# Designing an antibody Fv against a GAF domain-containing protein

A methionine on a helix, with nonpolar and charged residues around it, marks this site on a GAF domain-containing protein from Microbacteriaceae. In the starting antibody Fv, loops from both the heavy and light chains meet over it.

Target sequence: MGMTHTIRPSDPRLSRDRVLATDADMHELIELLLERANQRQVWLFVFDDAQRVVGPLMPMDDFPESPDGLVETDDLGLVSVPHVFVDRAGMVCEVLGAASIALVWERRGSEKFTAEDRAWARALAHEATEHGPRLRAQFVLHDTGLRQLTPDDYA

Starting Fv: VH: EVQLVESGAEVVKPGASVKMSCKASGYTFTDSDMHWIKQTPGQGLEWIGAIDPEDGETSYTQKFKVKATLTSDKSSSTAYMQLSSLTSEDSAVYFCARSSEKQRLLISYWGQGTSVTVSS VL: DIVMTQSPASLTVSLGQRATISCRASKSLPLLAHLMVHWYQQRPGQPPKLLIYLVSNLKSGVPARFNGSGSGTDFTLNIHPVEEEDAATYYCQHKTRSPATFGSGTKLEIK

This is the structural model for those sequences.
């Protein structure tokens, strides 16, 4: 258990039945669950047709500092890391019966977007458009809270 | 209720071919891939291949590309697997199994298995 | 290309104890690829049935005494407390876009 938790499991704002129709709804839920940055990792959130969160929380701390590298895979050949990430996120959606995703880039620092934040958000948005599940939103979780990256932030 | 009913046990001679069936009911046949899995004592489970009944597209593990042929018939909701040039190594239980329409990568329902014995 | 190696090949556990079954991938499964690991249970005389998907998610109707975990190359199925009905062979499976691969199986016996 990395971060301090003060939220009760029965909190209705955290209900699996909660419909997250807007970016603001997602922002509220994610901030309640994650609070503040504790380490460098990315979170995959997955939503069903009714825009409810499904599956477990899925953090990953093994992504590189730059989205520009290539990785050899058994099934996709030699492809970029963002390509693999989006492909596997799509597989997770297929297994869970999900329709869309959101990403949370957790890192220490201020609410100001870094070049790394923008580069990763751009790469993932591009790959999701090309072959991935629908990407609803991307966020940075920083030292004091959660801030949404919009397309204007990383274009 | 989802059911996959496989054809009965086969005892065949080396060099022959066998064609087994898997009749599906309780769901829309064309909405799920049909998978075939071989089970032998000691070697466990081996995925042979799958067919998408909607368009007939197939995929196979390399080991089985020549050995197995997967087909299906939409009108009877039945999938078939033919095994050719049988040897004793083909003696096994063969399962058909399906993914669900929502979880296409997840095999969730299995037939009862068809036992094939290759005997001289 | 990915080989899933299970251990042990068999184990015997007393009622109420913990059974631990391991599955290891032959290559690193980076990013979300490590989540594509599933577990099947096959009781004697029956076809396999899906038990756990995406490493740790229980299929509907599976008792909470089953627990899956893992990361990187190492995955574990735990059963605690073990009950008589758990006597079965357990298989892990990895599936991305390549043909699915199963582990060799672990036979669980109850004493």
């Amino acid at each position: 258990m990395g971060m301090t938790h003060t939220i009760r499991p029965s909190d209705p704002r955290l209900s699996r039945d909660r419909v997250l129709a807007t970016d603001a709804d997602m922002h509220e839920l994610i901030e309640l669950l994650l609070e503040r940055a504790n380490q460098r990792q990315v979170w995959l959130f997955v939503f069903d047709d009714a825009q409810r969160v499904v599956g477990p929380l899925m953090p990953m701390d093994d992504f590189p500092e730059s989205p520009d590298g290539l990785v050899e895979t058994d099934d996709l050949g030699l492809v970029s890391v963002p390509h693999v990430f989006v492909d596997r996120a799509g597989m997770v959606c297929e297994v869970l019966g999900a329709a869309s995703i959101a990403l949370v880039w957790e890192r220490r620092g201020s609410e100001k977007f870094t070049a790394e934040d923008r580069a990763w958000a751009r790469a993932l948005a591009h790959e999701a458009t090309e072959h991935g599940p629908r990407l609803r939103a991307q966020f940075v979780l920083h030292d004091t809270g959660l801030r949404q990256l919009t397309p204007d932030d990383y274009a | 209720e989802v059911q996959l009913v496989e054809s009965g046990a086969e005892v065949v001679k080396p060099g022959a071919s066998v064609k087994m069936s898997c009749k599906a009911s309780g769901y829309t046949f064309t909405d799920s891939d049909m998978h075939w899995i071989k089970q032998t004592p000691g070697q466990g489970l081996e995925w042979i291949g799958a067919i998408d009944p909607e368009d007939g597209e197939t995929s196979y593990t390399q080991k089985f590309k020549v050995k197995a042929t997967l087909t299906s018939d939409k009108s009877s909701s039945t999938a078939y697997m033919q095994l050719s040039s049988l040897t004793s190594e083909d003696s096994a239980v063969y399962f058909c199994a399906r993914s669900s329409e929502k979880q296409r990568l997840l095999i969730s329902y299995w037939g009862q298995g068809t036992s094939v014995t290759v005997s001289s | 290309d990915i080989v899933m190696t299970q251990s042990p090949a068999s184990l015997t556990v007393s009622l109420g104890q913990r059974a631990t079954i391991s599955c290891r991938a032959s290559k690193s499964l980076p990013l979300l690829a490590h989540l594509m690991v599933h577990w099947y249970q096959q009781r004697p005389g029956q076809p396999p049935k899906l038990l756990i998907y995406l490493v740790s998610n229980l299929k509907s109707g599976v008792p909470a005494r089953f627990n899956g975990s893992g990361s990187g190359t190492d995955f574990t199925l735990n059963i605690h407390p073990v009950e008589e009905e758990d006597a079965a062979t357990y298989y892990c499976q990895h599936k991305t876009r390549s043909p699915a691969t199963f582990g060799s199986g672990t036979k669980l016996e109850i004493k």

The structures and outcomes described here are a structural model's predictions, plausible but not verified by experiment. Numbering runs sequentially along each chain and follows no antibody scheme. Each variant is compared with the parent sequence, the best design up to that point.

## Variant 1: light L54K

Problem: Light L54, in CDR-L2, rests against target V95 and L96. Does the L54K variant represent a predicted improvement in binding?

Solution: No, a large regression. The model cannot place this variant reliably, so its contacts are unknown. A charged lysine is probably costly to bury against these nonpolar side chains.

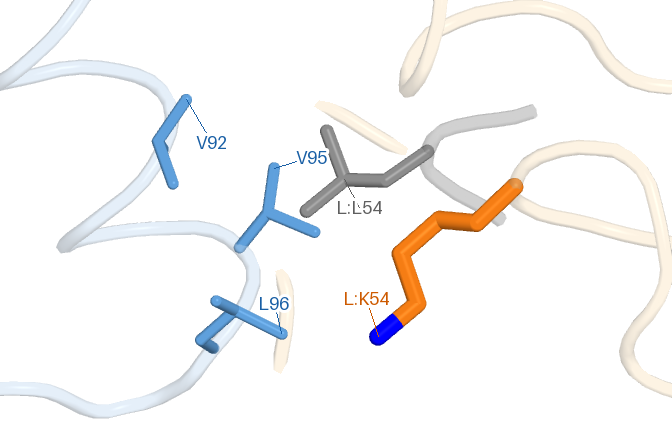
Light L54K near target V92, V95 and L96, with the old side chain gray, the new one orange and target residues blue. Each close-up shows one of several predicted models, with close polar atoms joined by dashes; the text counts only contacts that most of the models share.

## Variant 2: light L54F

Problem: The same leucine beside target V95 and L96 becomes phenylalanine. Is L54F predicted to help or hurt?

Solution: It hurts. The ring touches target V92, V95 and L96, but other contacts shift: light M36 trades target V92 for R88, and light T96 leaves target M91. The patch seems to suit leucine's size as well as its nonpolar character.

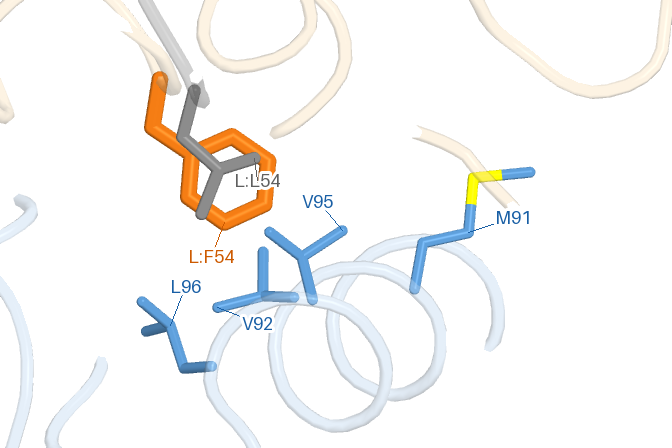
Light L54F with target M91, V92, V95 and L96.

## Variant 3: light T96R

Problem: Light T96, in CDR-L3, hydrogen-bonds to target D75 and touches R88 and M91. Is the T96R variant predicted to be the better binder here?

Solution: Yes, predicted better, and the change joins the parent sequence. Arginine forms salt bridges with target D74 and D75, which likely outweigh repulsion from nearby target R88. Light R97 loses its hold on target D75 but pairs with E94, and heavy R104 gains a backbone hydrogen bond to that glutamate.

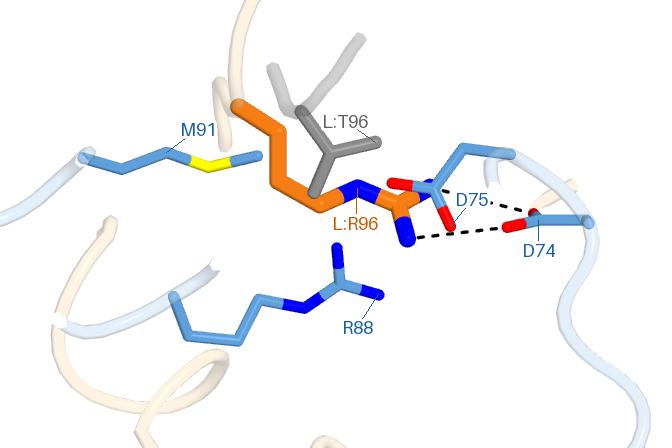
Light T96R with target D74, D75, R88 and M91.

## Variant 4: light R97E

Problem: Light R97, in CDR-L3, forms salt bridges with target D87 and E94 and lies against M91. Does the R97E variant improve predicted binding?

Solution: No, a large regression. Glutamate finds no lasting contact, presumably because the target's acids repel it. A new salt bridge from light K27 to target D74 does not make up the loss.

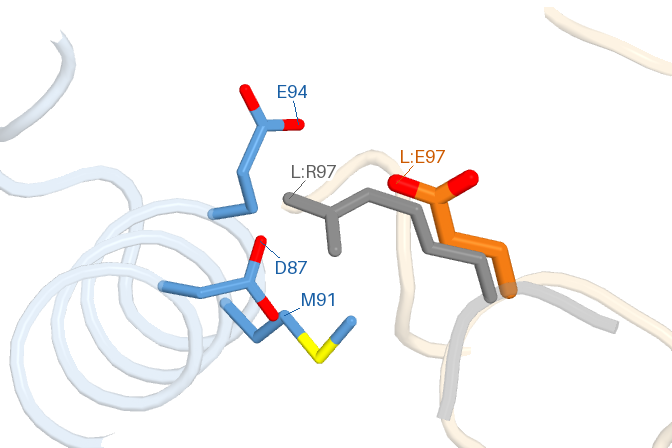
Light R97E with target D87, M91 and E94.

## Variant 5: heavy Q103N

Problem: Heavy Q103, in CDR-H3, sits against target V95 and hydrogen-bonds to its backbone. In the model, does Q103N help or hurt?

Solution: It hurts badly. Asparagine touches target E94 instead, while heavy R104 and light R97 lose their bonds to that residue. The amide is now one carbon closer to its own backbone, probably too short a reach for target V95.

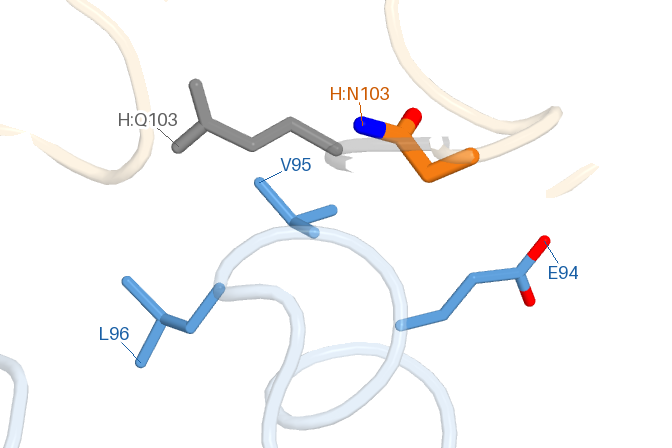
Heavy Q103N with target E94, V95 and L96.

## Variant 6: light L31S

Problem: Light L31, in CDR-L1, nestles among target D62, F63, V81 and V84, and its backbone hydrogen-bonds to D62. Is the L31S variant predicted to be the better binder?

Solution: No, predicted worse. Serine only grazes target M60, D62, V84 and R88. A small polar side chain likely leaves this mostly nonpolar hollow unfilled.

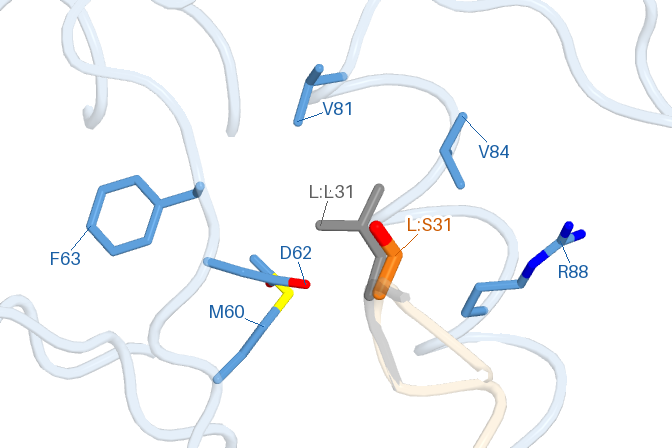
Light L31S with target M60, D62, F63, V81, V84 and R88.

## Variant 7: light H34Y

Problem: Light H34, in CDR-L1, makes only glancing contact with target P59. Does the H34Y variant represent an improvement in modelled binding?

Solution: Yes, an improvement, and it is carried forward. Tyrosine lies against target P59 and hydrogen-bonds to its backbone. The longer side chain apparently brings a hydroxyl within reach of the proline's carbonyl.

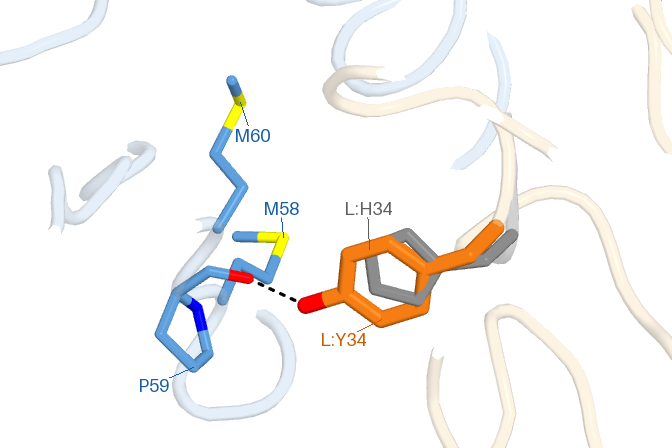
Light H34Y with target M58, P59 and M60.

## Variant 8: light Y34F

Problem: Light Y34, hydrogen-bonded to target P59, becomes phenylalanine, the same ring without a hydroxyl. Is Y34F expected to help or hurt?

Solution: It hurts. The ring now touches target M58, and the bond to P59 is gone. This suggests that the hydroxyl supplies much of tyrosine's advantage.

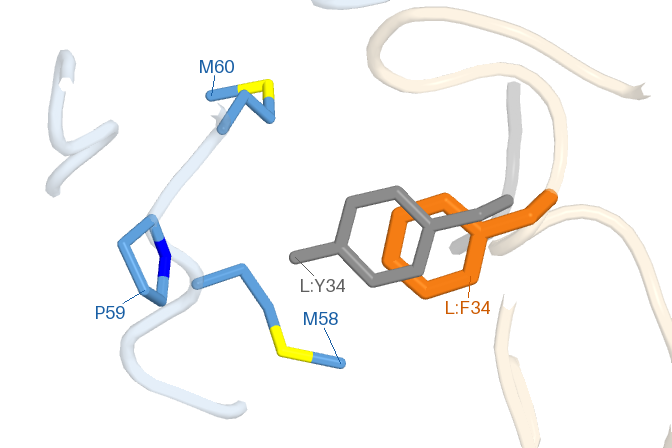
Light Y34F with target M58, P59 and M60.

## Variant 9: light K27R

Problem: Light K27, in CDR-L1, has no persistent contact with the target. Is the K27R variant predicted to be the better binder here?

Solution: No, predicted comparable, so lysine stays. Arginine does form a salt bridge with target D74. That acid already pairs with light R96, so another positive partner may add little.

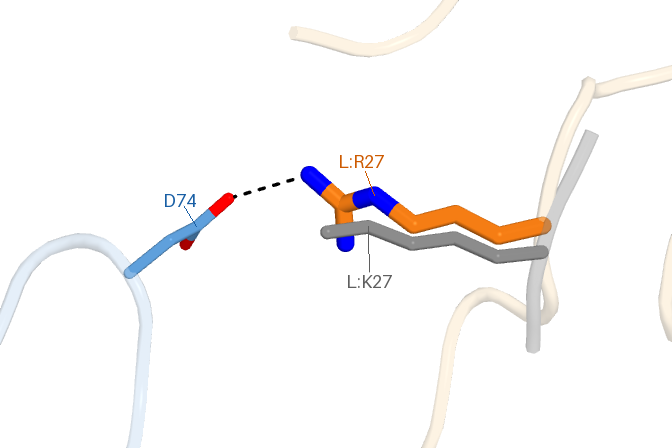
Light K27R with target D74.

## Variant 10: light R97M

Problem: Light R97, paired with target D87 and E94 and touching M91, becomes a long but neutral methionine. Does the R97M variant improve computed binding?

Solution: No, a large regression. Methionine holds no stable contact, and some contacts elsewhere lapse, including light Y53 against target V95. Length without positive charge appears insufficient here.

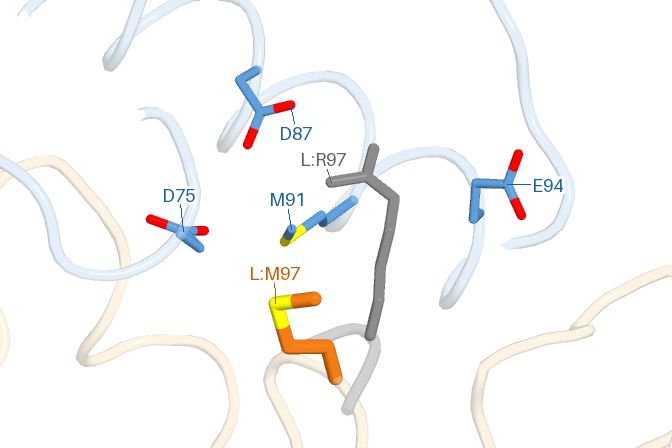
Light R97M with target D75, D87, M91 and E94.

## Variant 11: light R96Q

Problem: Light R96 pairs with target D74 and D75, touches M91 and lies near the positive R88. Is R96Q predicted to help or hurt?

Solution: It hurts. Glutamine retains only the contact with target M91. The salt bridges seem to be worth more than any relief from the neighboring like charge.

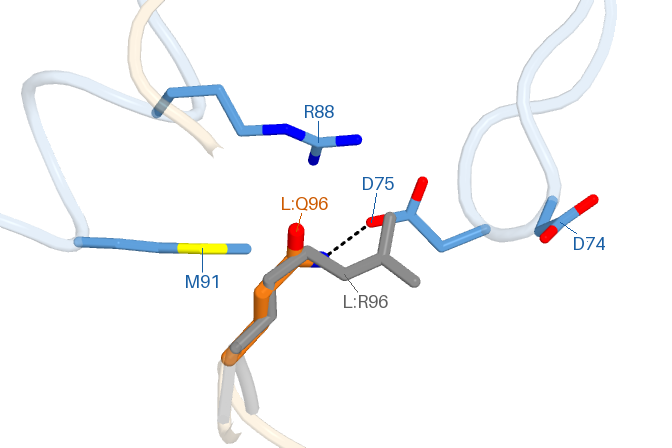
Light R96Q with target D74, D75, R88 and M91.

## Variant 12: heavy R104N

Problem: The backbone of heavy R104, in CDR-H3, hydrogen-bonds to the backbone of target E94 and V95. Is the R104N variant predicted to bind better?

Solution: No, predicted comparable, and the parent sequence stands. Asparagine preserves those bonds and adds a hydrogen bond to target E94. Because this position works mainly through its backbone, the side chain may matter little.

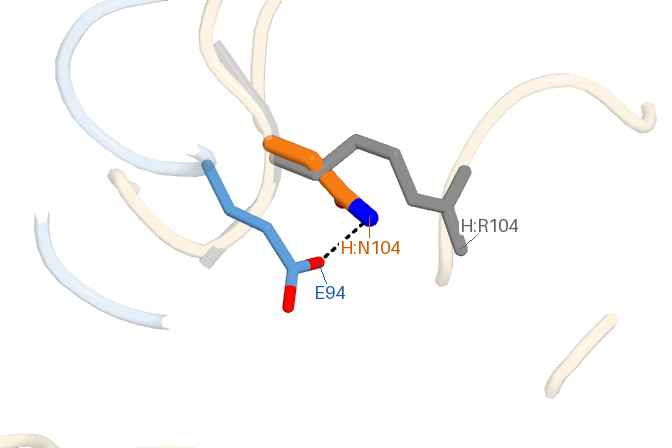
Heavy R104N with target E94.

## Variant 13: light N57E

Problem: Light N57, in CDR-L2, lies against the target loop at G55 and P56. Does the N57E variant represent a predicted improvement in binding?

Solution: Yes, an improvement, and the change enters the parent sequence. Glutamate adds length and a negative charge but touches the same residues, so the contacts do not explain the gain.

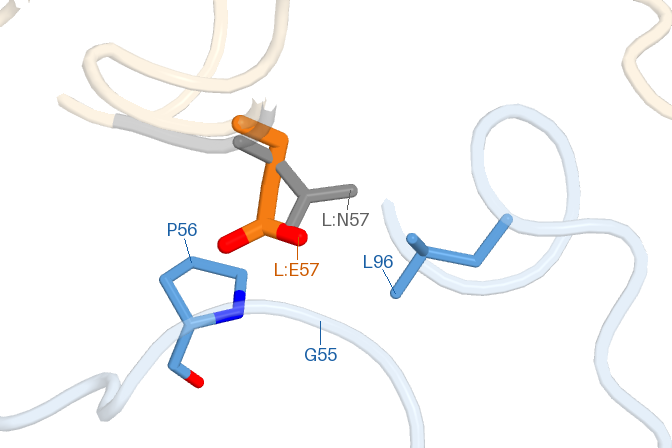
Light N57E with target G55, P56 and L96.

## Variant 14: light R97L

Problem: Leucine replaces light R97, which bridges target D87 and E94 while resting on M91. In the model, does R97L help or hurt?

Solution: It hurts badly. Leucine still touches target M91 but cannot form salt bridges. Together with the glutamate and methionine results, this points to positive charge as the likely requirement.

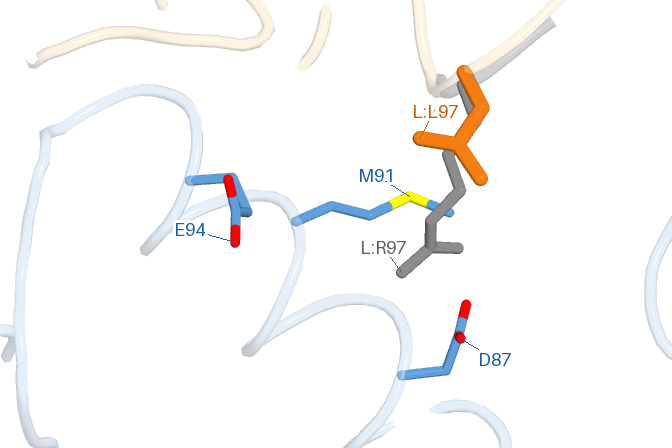
Light R97L with target D87, M91 and E94.

## Variant 15: heavy K102L

Problem: Heavy K102, in CDR-H3, only brushes target E94, L96 and G97. Is the K102L variant predicted to be the better binder here?

Solution: No, predicted comparable, and the change is not kept. Leucine likewise skims target E94 and G97. Neither side chain seems engaged enough for its chemistry to count.

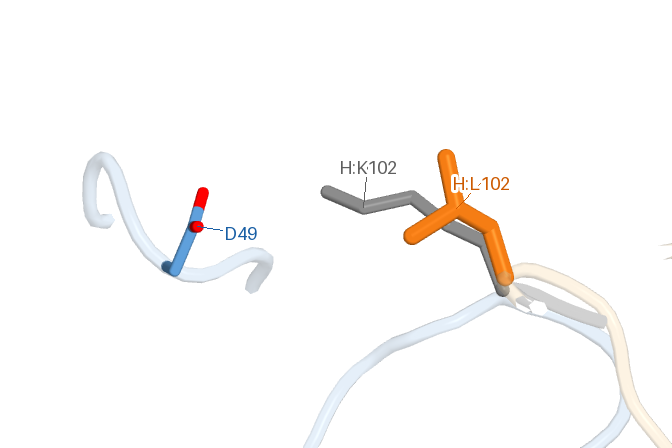
Heavy K102L with target D49.

## Variant 16: light Y34F

Problem: With light E57 in the parent sequence, light Y34 still hydrogen-bonds to the backbone of target P59. Does the Y34F variant improve predicted binding in this setting?

Solution: No, a regression. Phenylalanine makes no lasting contact, and a new hydrogen bond from light S56 to target T4 does not compensate. The hydroxyl again appears to matter.

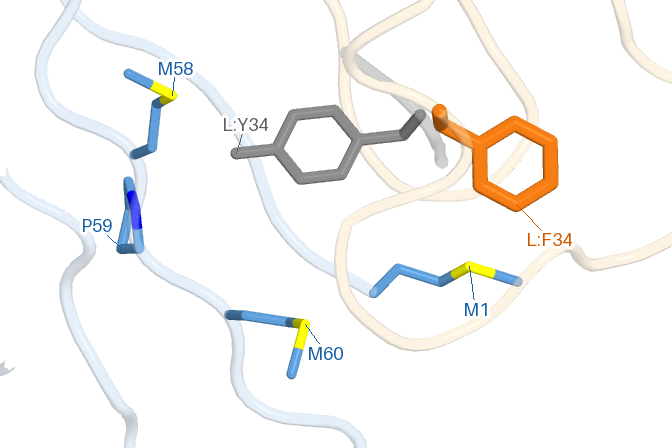
Light Y34F with target M1, M58, P59 and M60.

## Variant 17: light L31F

Problem: Light L31 now touches target M60, D62, F63, V81 and V84. Is L31F predicted to help or hurt?

Solution: Neither, so leucine stays. Phenylalanine keeps the backbone hydrogen bond to target D62 and exchanges F63 for V71. Elsewhere, light E57 pairs with target R16, while light L32 loses target L44. The hollow seems to accept either large nonpolar side chain, with no net reward for extra bulk.

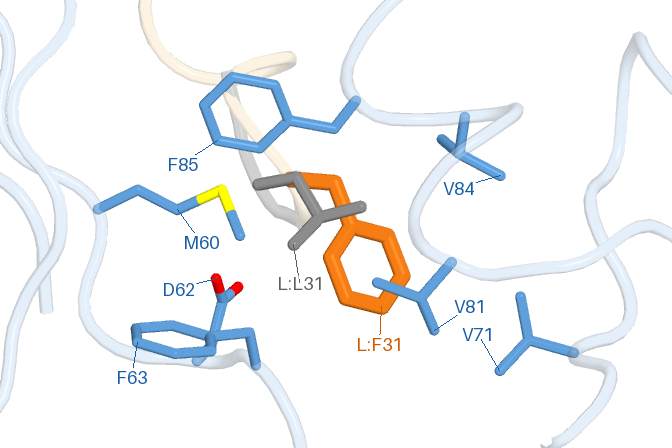
Light L31F with target M60, D62, F63, V71, V81, V84 and F85.

## The final design

The best design combines light T96R, H34Y and N57E. It is predicted to bind far better than the starting Fv, and its interface is modelled with confidence.

Final Fv: VH: EVQLVESGAEVVKPGASVKMSCKASGYTFTDSDMHWIKQTPGQGLEWIGAIDPEDGETSYTQKFKVKATLTSDKSSSTAYMQLSSLTSEDSAVYFCARSSEKQRLLISYWGQGTSVTVSS VL: DIVMTQSPASLTVSLGQRATISCRASKSLPLLAYLMVHWYQQRPGQPPKLLIYLVSELKSGVPARFNGSGSGTDFTLNIHPVEEEDAATYYCQHKRRSPATFGSGTKLEIK

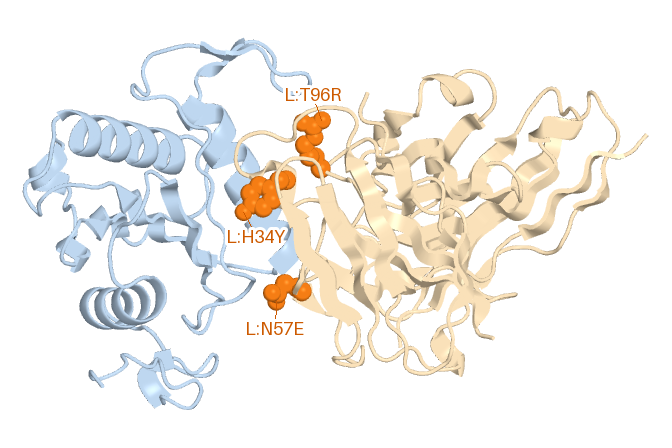
The whole final complex, with the target pale blue, the binder pale orange and the side chains that differ from the start as orange spheres.

## What this target wants from a binder

The predictions favor positive charge in CDR-L3. Light R96 pairs with target D74 and D75, light R97 pairs with target D87 and E94, and both rest on the central methionine, target M91.

They also favor nonpolar side chains of suitable size: leucine at light 54 against target V95 and L96, and leucine or phenylalanine at light 31. Light L32, L35, M36 and Y53 and heavy L105 and L106 provide further packing, though no variant tests them.

Hydrogen bonds to the target backbone appear to need side chains with enough reach, namely glutamine at heavy 103 for target V95 and tyrosine at light 34 for target P59. Glutamate is preferred to asparagine at light 57 for reasons that remain unclear, while light 27 and heavy 102 and 104 are indifferent to the changes tried.

The predictions argue against removing the charge of either CDR-L3 arginine, placing lysine or a bulky ring at light 54, making light 31 small and polar, shortening heavy Q103, or dropping the hydroxyl of light Y34.